Designing a minibinder for a VOC domain-containing protein

The target is a VOC domain-containing protein from Myxococcota.

Target sequence: MRNAPGSRALFLNLPVADLEATKAFFGGLGFDFEPRFTDARAAAMILNEGAWVMLLKREFFKTFTPRSLCETSAAVEALIAFEVGSRAEVDALTETAVAQGGQEARPPMEHGSFMYSRSFFDLDGHQWEVLYTDHEGLAGEQGAGSEDRP

Starting binder sequence: GVEIEALEISSYSAVVRITSEEGVRTVRVFADELAEIMSGVEEFTITVSEELKPIYLRFALPFFEKLFKLLEARGYEVIVTHTDDGVVIEVKKQ

Here is the predicted structure of the unmutated complex.
Amino acid sequence: MRNAPGSRALFLNLPVADLEATKAFFGGLGFDFEPRFTDARAAAMILNEGAWVMLLKREFFKTFTPRSLCETSAAVEALIAFEVGSRAEVDALTETAVAQGGQEARPPMEHGSFMYSRSFFDLDGHQWEVLYTDHEGLAGEQGAGSEDRP
Amino acid sequence: GVEIEALEISSYSAVVRITSEEGVRTVRVFADELAEIMSGVEEFTITVSEELKPIYLRFALPFFEKLFKLLEARGYEVIVTHTDDGVVIEVKKQ
């Protein structure tokens, strides 16, 4: 058996109620899809070169587990975080998600001047976090977090 | 032409049965190995059964995207069709 050395590709599978609505939601956030891996039951969303989100209609998703799906109106199954290139992009993505029918999940969060994040629930109640880390600011504030005390 | 049946698929490799006028062979391949094996073949078809289609849809994107890019770089057109019986990938020299 041959394996690609060192590969740990991530395939996050999420159940969705309305696949076309979900594709429009994430397409509006600027995510790309692979049409050669999309059919009536599933869509492949590219997160980055080593990570994909497979959006599956709920009935298709159920065929892969004996357990009930999480009722996301009342519970959270995971927090899905990804980085973007600026504070402005964090704001733009989050505000677009809300404008398209998502909901902001928590107030914006900052850690010193080096990290900024916002979060939203998508159309199916899956919780996403969009974050920016200022690597130059992080280097300049080395040790600041360790001096934050109650 | 040449027919390729996917017997196993993953994110990085496949086991394929290749049927041609020269006979039948079954091999485990990375995407670049399959593209190389099929060099010089003018057209062929890769089939993924209905039983393997969930793996194709959920896990096999990196293998097939690499394969498609390699074939396209060699001058092939690649057309993917979802059918009742699975997935049919038609590959033809342009």

All structures and binding outcomes here are predictions, with no experimental measurements behind them.

In trial 1, is the binder's A60Y/L61V variant expected to keep, gain or lose binding to the target?

Result: Likely to lose binding. In the binder's third helix, L61 rests against target E34, F37 and W52, while A60 only grazes F37. The variant cannot be placed reliably. Valine may reach too little of that surface, or tyrosine may crowd it. The start remains the working design.

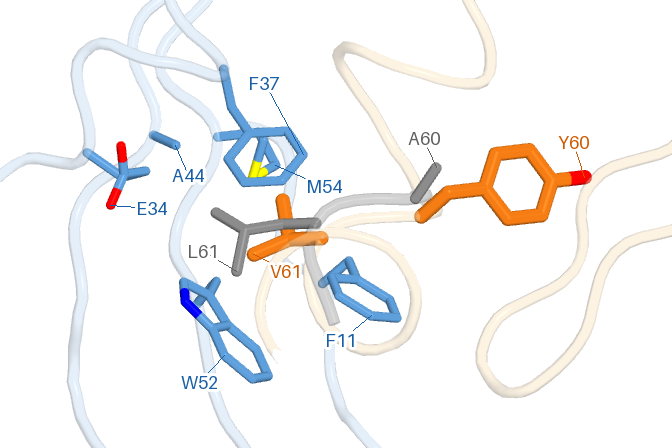
L61V and A60Y near target F11, F37 and W52, with old side chains gray, new ones orange and target residues blue. Throughout, dashed lines are the polar contacts of just the one model drawn; some don't hold up in repeat predictions, and the text doesn't count them.

Is trial 2's R58K/F68Y variant predicted to be a weaker or stronger partner?

Result: Weaker, it appears. Binder loop residue R58 hydrogen-bonds to target N13 and touches target F64, and binder F68 lies against target R36 and F37. Both changes are conservative, yet no dependable complex emerges, so neither can be singled out.

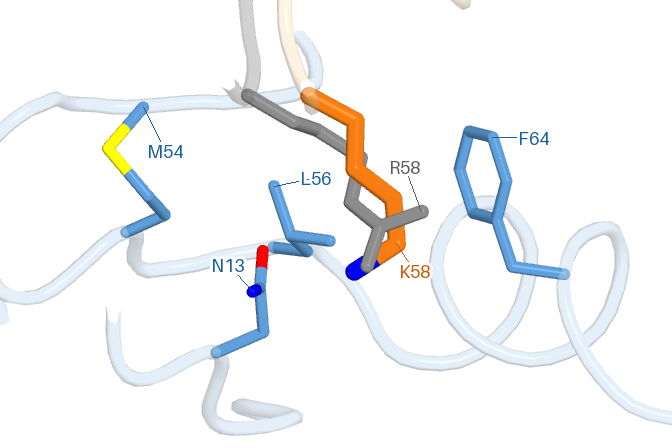
R58K beside target N13, M54 and F64.

Does S13E/F64Y/E65F, in trial 3, weaken predicted binding?

Result: Yes, it is modelled as weaker. Binder S13 has no lasting contact, binder F64 touches target F37, and binder E65 sits near the like-charged target E34. Removing that repulsion might help, but the variant's placement is uncertain and the cause of the loss unclear.

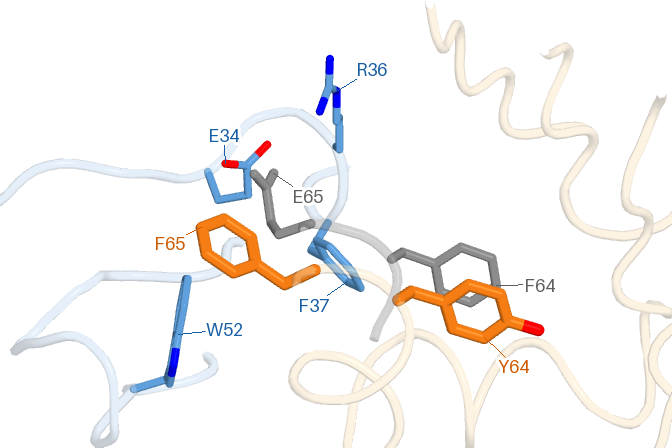
E65F and F64Y near target E34, F37 and W52.

Should L61K/F68L, in trial 4, be expected to keep, gain or lose binding?

Result: Likely to lose it. No trustworthy bound arrangement is found. Lysine would bring a charge to target F37 and W52, and leucine would remove the ring lying against target R36 and F37. Either could be costly.

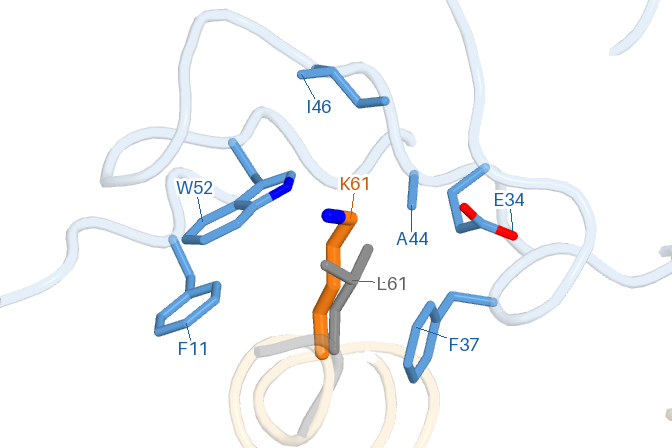
L61K among target F11, E34, F37 and W52.

Is trial 5's R58H/L61I variant modelled as a weaker or stronger partner?

Result: Stronger, it appears. Binder H58 keeps the hydrogen bond to target N13 and the contact with target F64. Binder I61 still touches target F37 but trades E34 and W52 for F11 and M54, a nonpolar setting that may suit its shape.

Elsewhere, binder L57, F59 and E65 gain target F37, F64 and W52, respectively. Binder S11 and P54 lose target F11 and F64, and binder E33 loses its salt bridge to target R2. Both changes enter the working design.

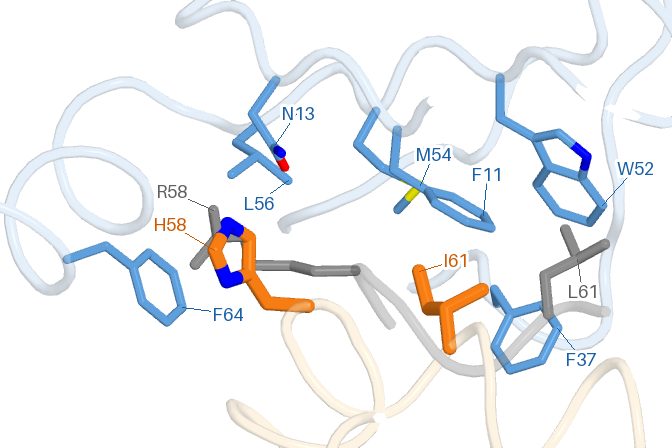
L61I and R58H with target F11, N13, F37, M54 and F64.

Does F59Y/E65L make trial 6's binder a weaker one in the predictions?

Result: No, a stronger one is predicted. Binder Y59 touches target F64 as phenylalanine does. Binder L65 keeps target F37 and W52 and adds F11, while binder H82 gains packing against target T38. Replacing a charge with leucine among aromatic rings is the plausible benefit, though it is not tested alone. Both changes carry forward.

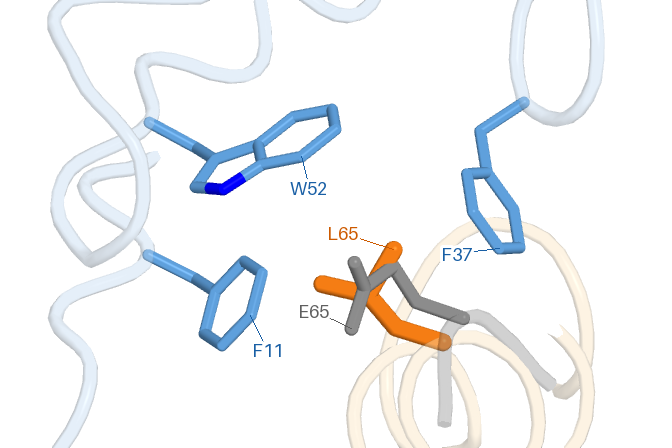
E65L beside target F11, F37 and W52.

In trial 7, is L65F/E72R expected to keep, gain or lose binding?

Result: Likely to lose a great deal. The variant has no reliable position on the target. Binder E72 forms a salt bridge with target R36, so arginine would put like charges together. Phenylalanine may also be too bulky for the space L65 fills.

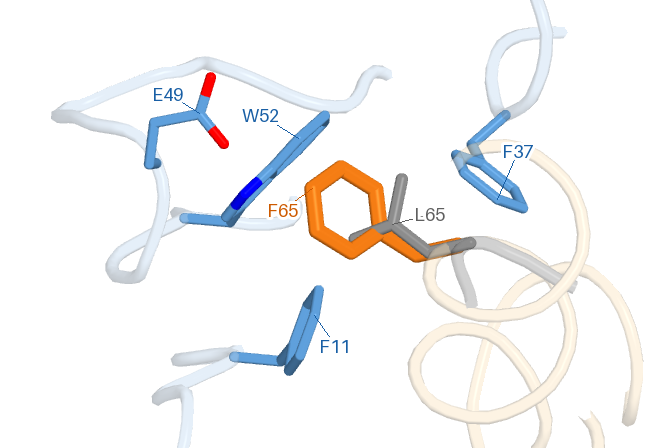
L65F near target F11, F37, E49 and W52.

Is trial 8's I37L/I55D variant computed to be a weaker or stronger partner?

Result: Stronger, it appears. These positions, in the binder's first and second helices, make no persistent target contact before or after, so the contacts do not explain the gain. The working design takes both changes.

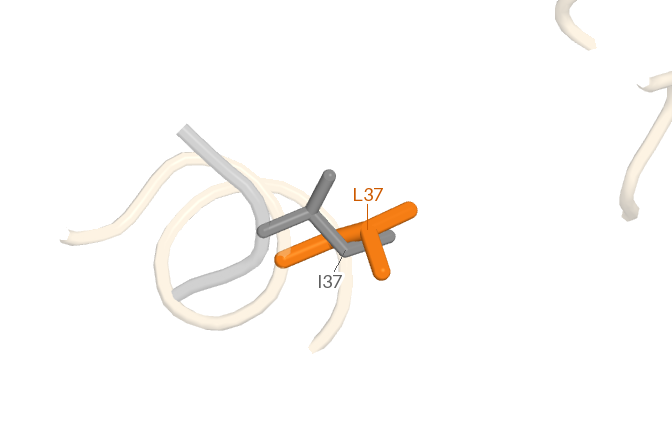
I37L, with no target residue close enough to be drawn.

Does E50L/I61G/L65A, in trial 9, weaken modelled binding?

Result: Yes, it is predicted to be far weaker. Binder position 50 loses its salt bridge to target R41. Binder G61 merely brushes target F11, A65 retains only target F37, and H82 loses a hydrogen bond to the backbone of target P35. The smaller residues probably leave the aromatic patch poorly covered.

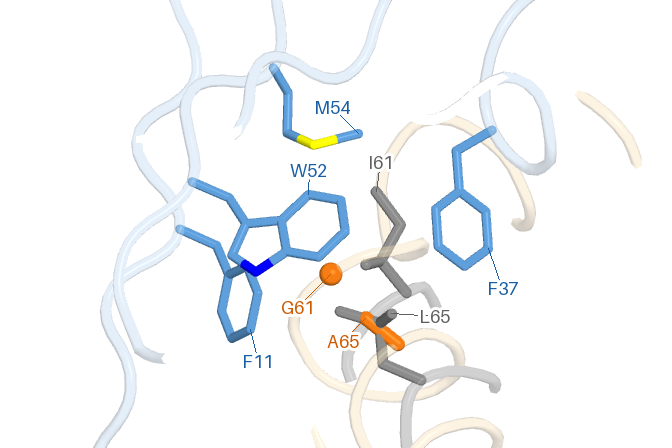
L65A and I61G facing target F11, F37, W52 and M54.

Would trial 10's Y59W/F68Q be expected to keep, gain or lose binding?

Result: Likely to lose heavily. Binder position 59 loses target F64. Binder Q68 hydrogen-bonds to target R36 but gives up F37. The hydrogen bonds from binder H58 to target N13 and binder V78 to target R36 also vanish. The new polar contact apparently cannot offset these losses.

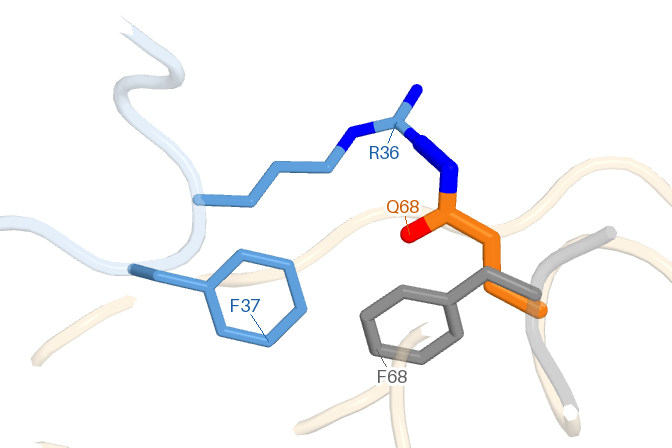
F68Q beside target R36 and F37.

Is P62V/V78P/V80D, in trial 11, a weaker or stronger predicted partner?

Result: Much weaker, it appears. Binder P62 touches target F11. On the binder's fifth strand, V78 makes a backbone hydrogen bond with target R36, and V80 leans against that arginine. Proline could distort the strand, and aspartate removes a nonpolar surface, but there is no credible complex to confirm either idea.

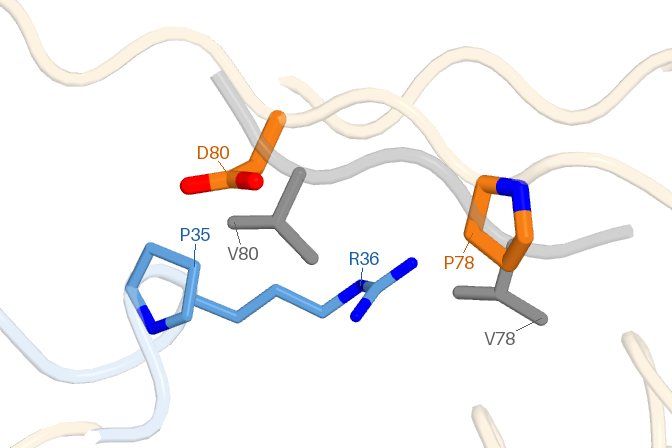
V80D and V78P near target P35 and R36.

Does H58W/L65Q give trial 12 a weaker computed binder?

Result: Yes, far weaker by prediction. Binder W58 preserves the contacts with target N13 and F64, and even adds packing against N13. Binder Q65 keeps target F37 and W52 but loses F11. A polar amide may suit this patch poorly, although tryptophan's bulk could also contribute.

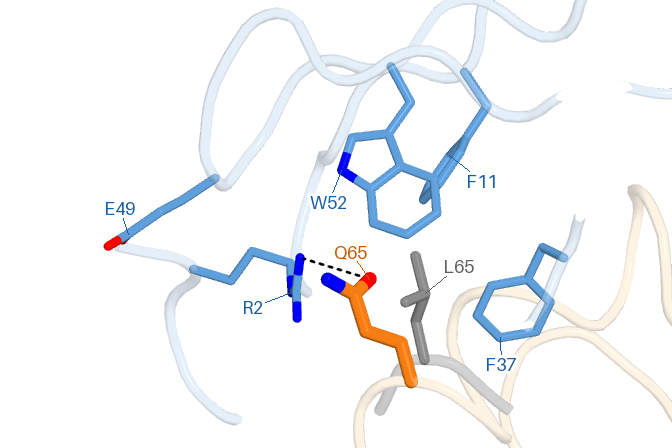
L65Q among target F11, F37 and W52.

In trial 13, is Y56F/P62F expected to keep, gain or lose binding?

Result: Likely to lose much of it. Without its hydroxyl, binder residue 56 still touches target F37 but no longer hydrogen-bonds to the R36 backbone. Binder F62 reaches target A9 as well as F11, yet binder V78 and H82 lose their hydrogen bonds to target R36, P35 and T38. Either change may unseat the binder from this target loop.

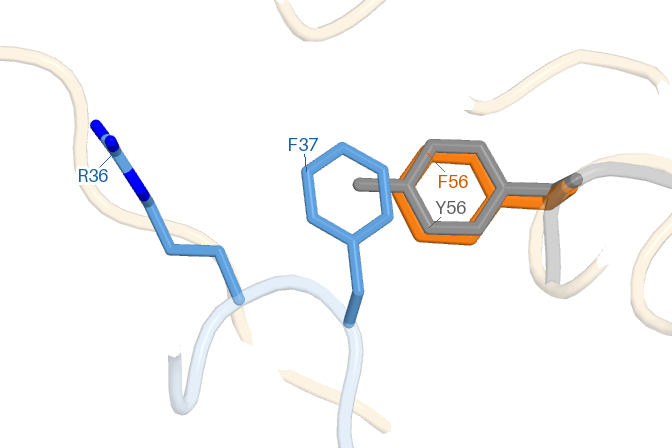
Y56F beside target R36 and F37.

Is trial 14's Y12D/E22N/K53I variant predicted to be a weaker or stronger partner?

Result: Stronger, it appears. Binder loop positions 12 and 22 have no steady target contact in either form. In the second helix, K53I gives up a salt bridge to target D39 and only skims D39 and R41, while binder L57 gains contact with R41. These contacts do not clearly explain the improvement. All three changes join the working design.

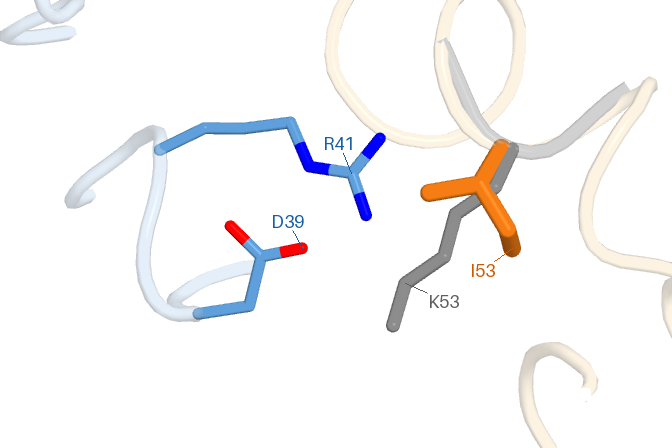
K53I near target D39 and R41.

Does L65N/F68H, in trial 15, weaken predicted binding?

Result: Yes, it is modelled as far weaker. No convincing complex forms. Binder L65 and F68 both cover target F37, and more polar replacements probably match that surface badly.

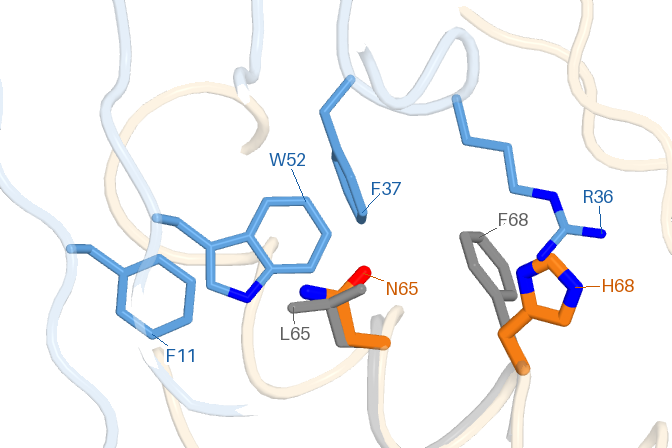
L65N and F68H, overlaid on the earlier design's pose, near target F11, R36, F37 and W52.

The best design overall comes from trial 14 and carries Y12D/E22N/I37L/K53I/I55D/R58H/F59Y/L61I/E65L. It is predicted to bind far better than the start, with a confidently modelled interface.

Final binder sequence: GVEIEALEISSDSAVVRITSENGVRTVRVFADELAELMSGVEEFTITVSEELIPDYLHYAIPFFLKLFKLLEARGYEVIVTHTDDGVVIEVKKQ

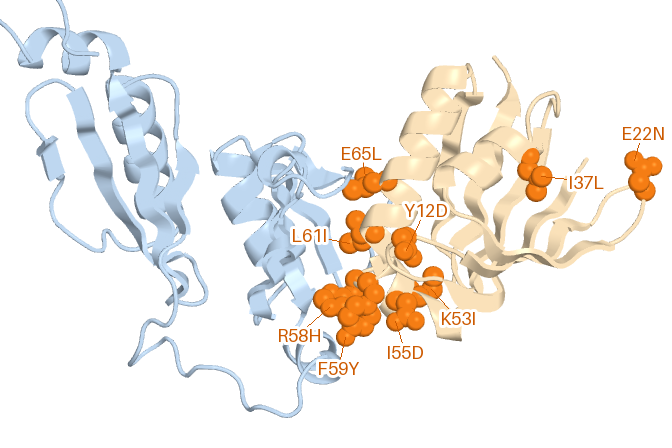
The final complex, with the target pale blue, the binder pale orange and side chains that differ from the start as orange spheres.

What does this target want from a binder? The predictions favor nonpolar cover for target F11, F37, W52 and M54, supplied by the binder's third helix: medium aliphatic side chains at 61 and 65, proline at 62 and phenylalanines at 64 and 68. Nearby, binder P54 and L57 meet target F60, and binder H58 and Y59 meet target F64, with H58 also hydrogen-bonding to target N13.

Around this core, the favored design holds the target loop from P35 to T38 through hydrogen bonds from binder Y56, H82 and the V78 backbone. Binder E50, K69 and E72 form salt bridges with target R41, E49 and R36, respectively, whereas the bridge from position 53 appears dispensable.

The predictions disfavor variants that shrink or charge binder position 61, replace L65 with a small, polar or aromatic residue, replace F68, put tryptophan at 58 or 59, or disrupt the bonds to target R36. Because every trial combines changes, these preferences for individual positions remain inferences.